The target is a DUF2190 family protein from a Chloroflexota bacterium: MAALSGQKTVTTAGTAEALGSVNVQGPLMVKALTTNTGLAYIGNDGAGDVASTNGLPLLAGDVVVFDWVGNLASIMVDVAVDGEGVAWIVLDL

The starting design is an 89-residue minibinder: SEEEFERRLEELMTEALRAAKRGDVREFRRLQRELQALQREAAGRRAEVVLGRMKDGRAMFAFAARGSEELPLERHRILRRAKRRVAAE

Structure prediction before any mutation:
């Protein structure tokens, strides 16, 4: 049974990590953790695509909904502050 | 009005899905620009709609908002209506 929600933190700011490995095959909500003090960045599956200059920046509590995600590994996350991150939830249950 | 914005948004989404389906890249890029213009007209507390083109040519939408889950979900519902319209064709 795949998880329907979760959280992802990035250990080292500047080193992007995959959002997860769950097979979604549908819409996905991502929210920057409300406890973040810096920006989170969301990008596609390319290395370096989620840096502060080329990623989608999210302030704490900001939300993005993707209309389709195959697998969470297709979404890369980075942060400005070590150990910060995002939460996600699968939609259209 | 909000109602008019939603009608215009749904039409743009529908047109973008059609353009993507037939591989009309020029029209798809025109619709991306029209979407940006529509959102500038409606500046404020609305969810941002982002339209992209996947490597396989399909349209992909993302909906973003500050501190609100409700606004992006409302925009997603509009997209679902547009997708149903295109599927019925």
């Amino acid at each position: 049974m795949a998880a329907l929600s979760g959280q992802k933190t990035v250990t080292t700011a500047g080193t992007a990590e995959a959002l997860g490995s769950v097979n979604v095959q549908g819409p996905l909500m991502v929210k920057a953790l409300t406890t973040n003090t810096g920006l989170a960045y969301i990008g596609n599956d390319g290395a370096g695509d989620v840096a502060s200059t080329n990623g989608l920046p999210l302030l704490a509590g900001d939300v993005v909904v993707f209309d389709w995600v195959g697998n969470l590994a297709s979404i890369m996350v980075d942060v400005a502050v070590d150990g910060e991150g995002v939460a996600w939830i699968v939609l259209d249950l | 009005s909000e109602e008019e914005f939603e009608r215009r948004l749904e039409e743009l989404m529908t047109e973008a899905l059609r353009a993507a389906k037939r591989g009309d890249v020029r029209e798809f890029r025109r619709l991306q620009r029209e979407l940006q213009a529509l959102q500038r007209e409606a500046a404020g507390r609305r969810a941002e709609v982002v339209l992209g083109r996947m490597k396989d040519g399909r349209a992909m939408f993302a909906f973003a908002a500050r501190g609100s889950e409700e606004l992006p979900l409302e925009r997603h519902r509009i997209l679902r209506r547009a997708k149903r319209r295109v599927a019925a064709e």

The site centers on a target strand running from G61 to F66. The binder's second strand pairs with it through backbone hydrogen bonds, while its third helix lies across target M29, V63, V65 and L91. Around these nonpolar residues sit the target's charged K31, D62 and D67.

All structures and binding verdicts here come from computed models of the interface, with nothing measured. Each step mutates the incumbent, the best design so far, and residues belong to the binder unless marked as the target's.

What does E69K do to a helix glutamate that touches target M29 and V63 and forms a salt bridge with target K31?

Prediction: The variant is less likely to bind, and the model cannot place it with confidence. Putting lysine opposite lysine probably turns attraction into repulsion.

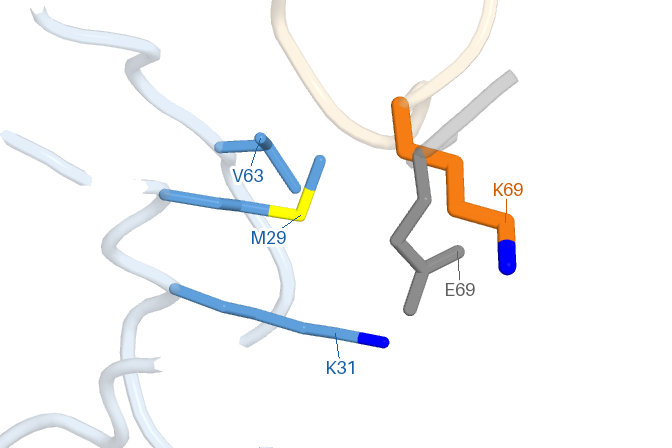
E69K beside target M29, K31 and V63, with the old side chain gray, the new one orange and target residues blue. Dashes in these pictures mark polar contacts in a single prediction; a bond that most other predictions lack is treated as absent in the text.

On the pairing strand, A65 makes a backbone hydrogen bond with target V63. What happens with A65R?

Prediction: Binding becomes less likely, with no reliable docking. Arginine can make the same backbone bond, so its bulk or charge is the likelier problem.

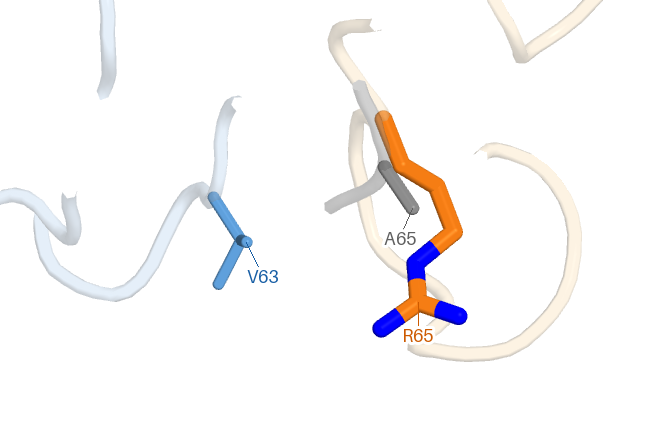
A65R next to target V63.

How does F61K/E69K/L73I fare? Strand residue F61 bonds through its backbone to target D67, E69 pairs with target K31, and helix residue L73 rests on target M29 and L91.

Prediction: The model finds this design far less likely to bind and settles on no placement. The drop exceeds that of E69K alone, suggesting that one or both of the other mutations add harm.

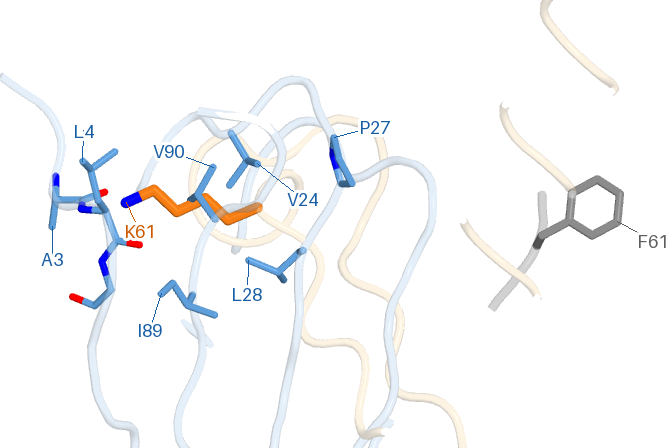
F61K overlaid on the earlier design's pose, near target residues including V24, P27 and L28.

What about F61L/A65K/R66A? F61 and A65 pair with target D67 and V63, while R66 touches target L59 and forms a salt bridge with target D62.

Prediction: This combination is less likely to bind, and its position is uncertain. Alanine cannot keep the salt bridge, but any of the three mutations could be responsible.

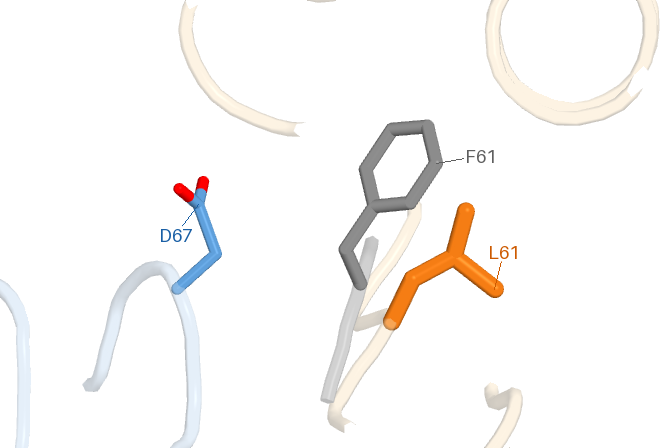
F61L beside target D67.

L73 sits against target M29 and L91. How does the aromatic swap L73F play out?

Prediction: The odds of binding fall, and no convincing complex emerges. A rigid ring may fit this patch less well than leucine does.

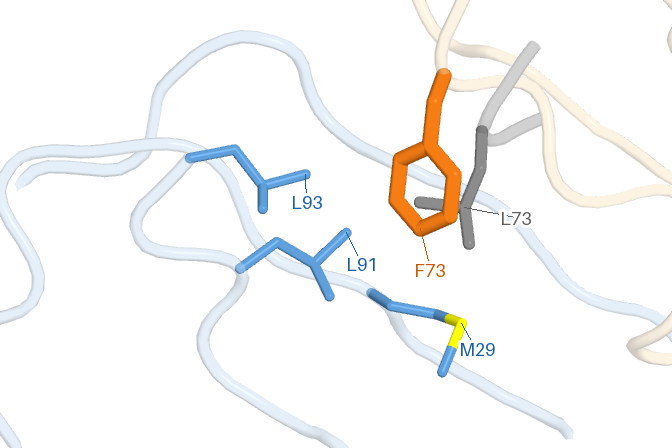
L73F among target M29, L91 and L93.

F63 leans on target V65 and pairs with its backbone. What follows from F63Y?

Prediction: By the model, binding is less likely and the arrangement unresolved. The added hydroxyl may land where it has no hydrogen-bonding partner.

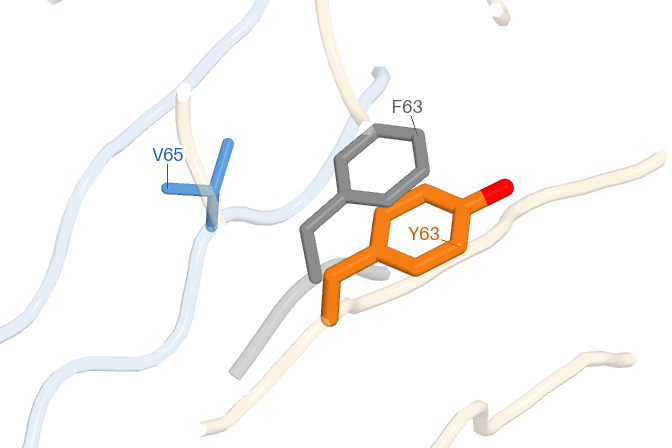
F63Y next to target V65.

Loop residue S68 only grazes target G61 and V63. What does S68R change?

Prediction: The design is less likely to bind and lacks a dependable pose. Serine's faint contacts do not explain this, though an effect on the loop's shape is possible.

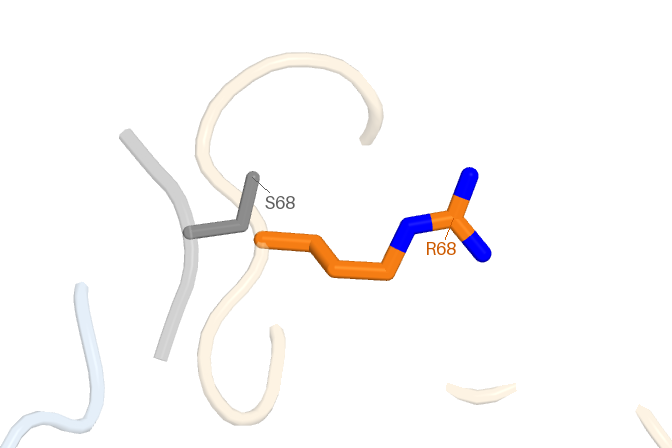
S68R, with no target residue close enough to draw.

F61, F63 and A65 pair with the backbones of target D67, V65 and V63. Where does F61D/F63V/A65F lead?

Prediction: It leads to a lower chance of binding, with no clear docking. Aspartate near target D67 could be repelled, but that cannot be separated from the two changes in size.

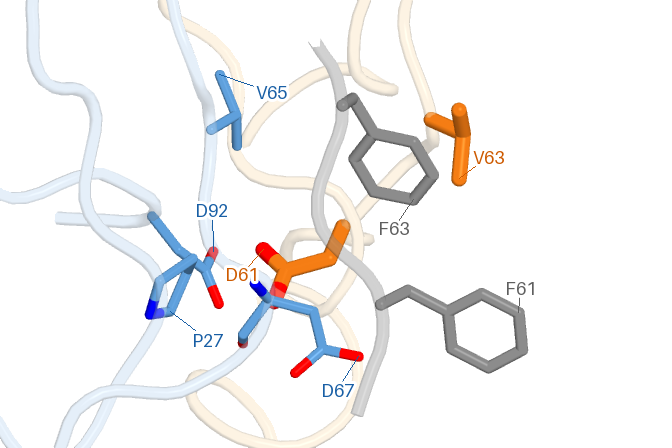
F61D and F63V overlaid on the earlier design's pose, with target P27, V65, D67 and D92.

What if F63W enlarges the ring that rests on target V65?

Prediction: The model rates it less likely to bind and cannot position it reliably. Taken with tyrosine, this suggests that being aromatic is not enough here.

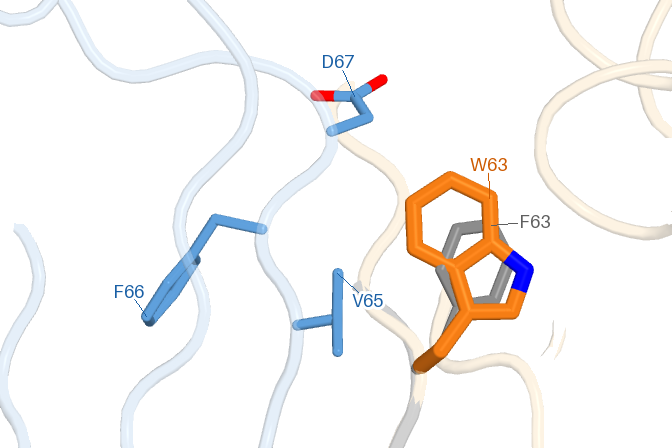
F63W near target V65, F66 and D67.

A62 tucks against target F66. What is the effect of A62D?

Prediction: Binding is less likely, and the complex is poorly defined. Burying a charge against a nonpolar ring is probably costly.

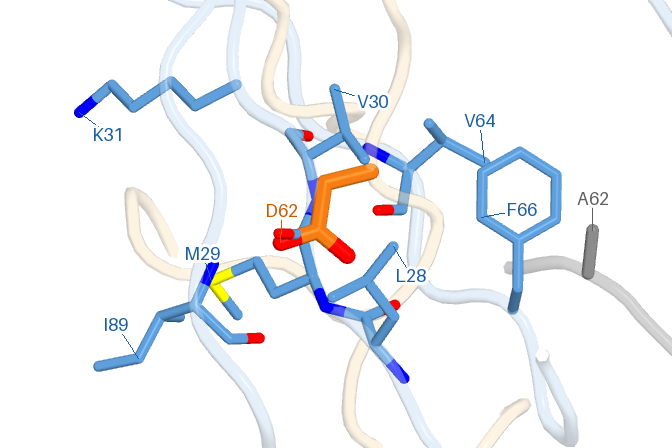
A62D overlaid on the earlier design's pose, near target residues including V30, V64 and F66.

Helix residue P72 touches target V63 and V65. How does P72A compare?

Prediction: It is about as likely to bind, so the incumbent stays. A72 touches only target V63, while F63 loses its packing against target V65 and H76 against target P27. R53 gains a hydrogen bond to target N44 and a salt bridge with target D49, which may offset those losses.

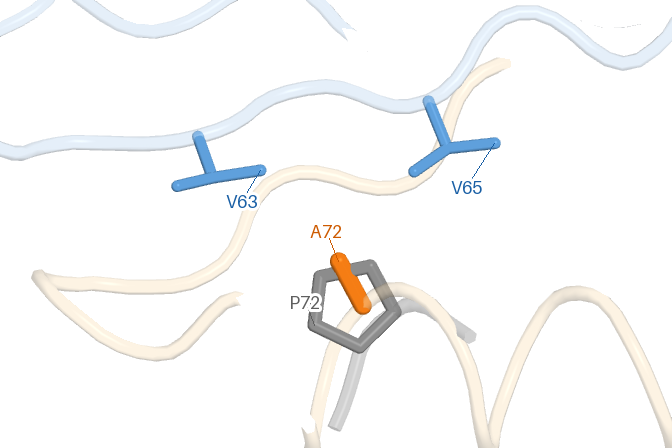
P72A beside target V63 and V65.

And what of P72M, which sets a longer side chain by the same two target valines?

Prediction: This version is less likely to bind, with no trustworthy placement. Since alanine is tolerated, limited room seems a better explanation than a need for proline.

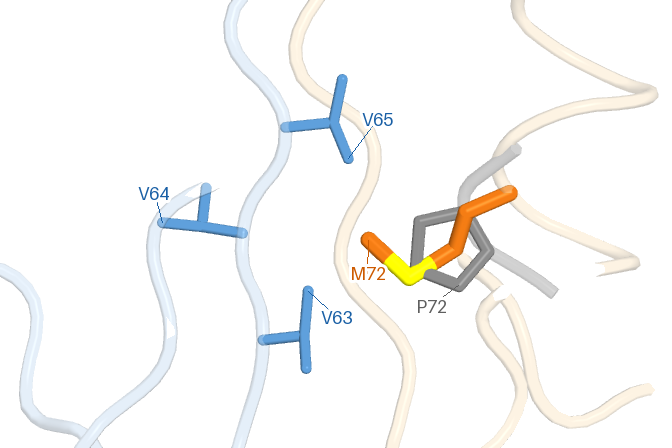
P72M near target V63, V64 and V65.

What comes of A62F/F63Y/A65K, at strand positions that meet target F66, V65 and V63, respectively?

Prediction: The likelihood of binding drops, and the model finds no firm pose. F63Y is unfavorable alone, so this says little about the other two mutations.

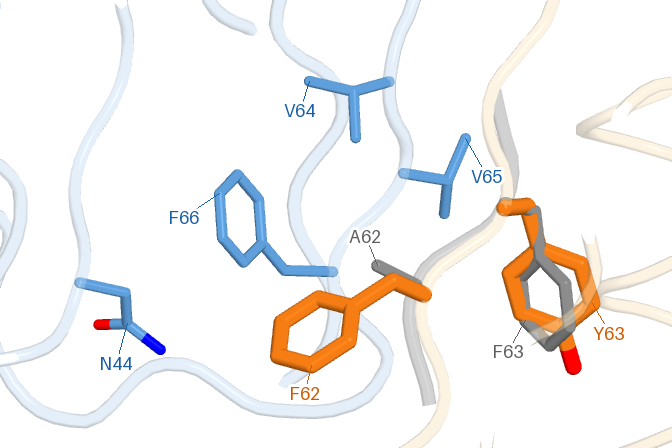
F63Y and A62F with target N44, V64, V65 and F66.

R66 lies against target L59 and forms a salt bridge with target D62. What does R66H do?

Prediction: The variant is more likely to bind and becomes the incumbent. H66 packs against target D62 and hydrogen-bonds to it, giving up the salt bridge and the contact with target L59. A compact polar partner may suit this aspartate, though the contacts alone do not explain the gain.

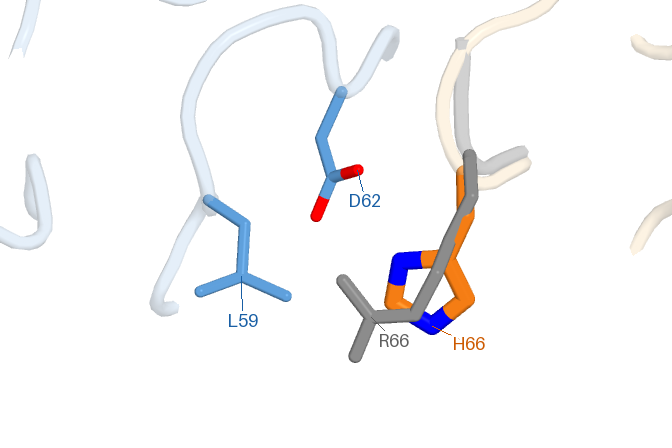
R66H beside target L59 and D62.

With H66 in place, what happens when F63L removes the ring from the residue paired with target V65?

Prediction: Binding becomes far less likely, with no credible docking. Tyrosine, tryptophan and leucine all fall short, which points to phenylalanine's particular size and shape.

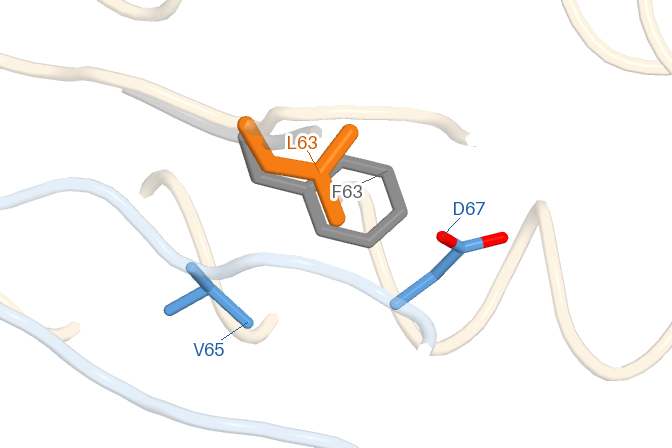
F63L near target V65 and D67.

How does F63I/E69L/L73Y turn out? The old residues meet target V65, target M29, K31 and V63, and target M29 and L91, respectively.

Prediction: The model judges it much less likely to bind and leaves its placement uncertain. Leucine cannot form the salt bridge with target K31, but all three positions are sensitive alone, so the blame cannot be assigned.

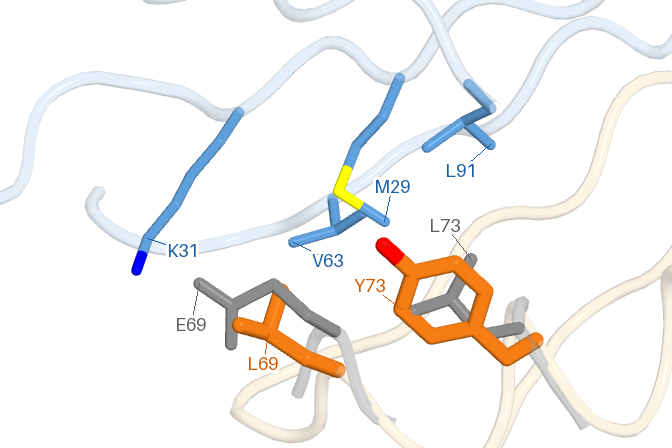
E69L and L73Y with target M29, K31, V63 and L91.

Helix residue R75 has no consistent contact with the target. What does R75Y bring?

Prediction: The design is far more likely to bind and takes over as incumbent, carrying H66 along. Y75 makes no steady target contact either, so the contacts offer no explanation. It might help seat the helix within the binder.

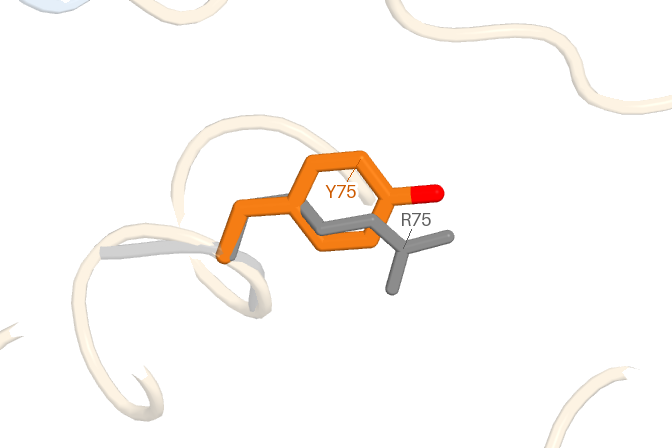
R75Y, with no target residue close enough to draw.

A47, on the binder's first strand, also lacks a steady target contact. What does A47H bring?

Prediction: By the model, binding is far less likely. H47 still has no steady target partner, while H66 picks up target L59 and F61 stops packing against target D67. These shifts hardly explain so large a drop, and histidine may instead crowd the binder's own fold.

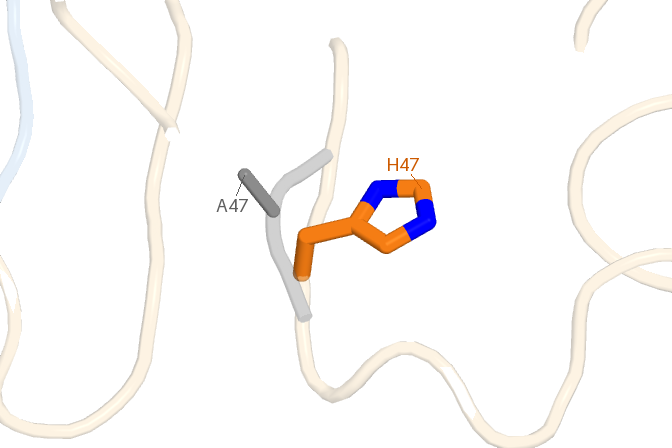
A47H, with no target residue close enough to draw.

What results from M60H/H66R/G67N? Strand residue M60 only brushes target F66, D67 and W68, while H66 and the backbone of loop residue G67 both hydrogen-bond to target D62.

Prediction: The combination is more likely to bind and replaces the incumbent. H60 hydrogen-bonds to target D67 and rests on target W68. R66 regains target L59 and the salt bridge with target D62, and N67 makes backbone bonds to target G61 and D62. Elsewhere, V50 meets target L56, while M54, F61 and F63 lose packing against target W68, D67 and V65, respectively. Polar contacts at both ends of the strand may drive the gain, but no mutation is isolated.

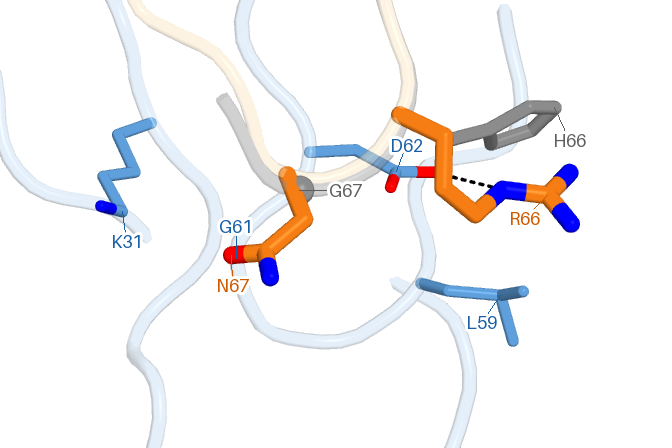
H66R and G67N with target K31, L59, G61 and D62.

That design is the overall best, predicted to be far more likely to bind than the start. With position 66 back to arginine, it carries M60H/G67N/R75Y: SEEEFERRLEELMTEALRAAKRGDVREFRRLQRELQALQREAAGRRAEVVLGRMKDGRAHFAFAARNSEELPLEYHRILRRAKRRVAAE

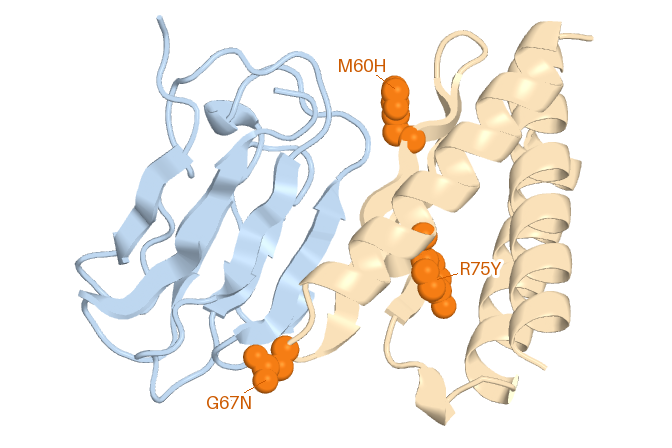
The final complex, with the target pale blue, the binder pale orange and side chains that differ from the start as orange spheres.

For this target, the predictions favor a binder strand whose positions 61, 63 and 65 pair with the backbones of target D67, V65 and V63. They prefer phenylalanine at 63, perhaps partly for the binder's own packing, since the best design keeps only its backbone bond to the target. Alanine suits 62 and 65, where aspartate and arginine, respectively, lower the odds. F61 is worth keeping, though it is changed only in combinations. At the strand's ends, the model favors histidine or arginine at 66 facing target D62, and H60 and N67 as part of a set with R66.

On the helix, the predictions favor glutamate at 69 opposite target K31, a small residue at 72, and leucine at 73 against target M29 and L91. In the best design, R80 and K83 also form salt bridges with target D92 and D67. Avoid a positive charge at 69 and extra bulk at 72 or 73. Positions with little or no target contact matter too: the model prefers tyrosine to arginine at 75, alanine to histidine at 47, and serine to arginine at 68.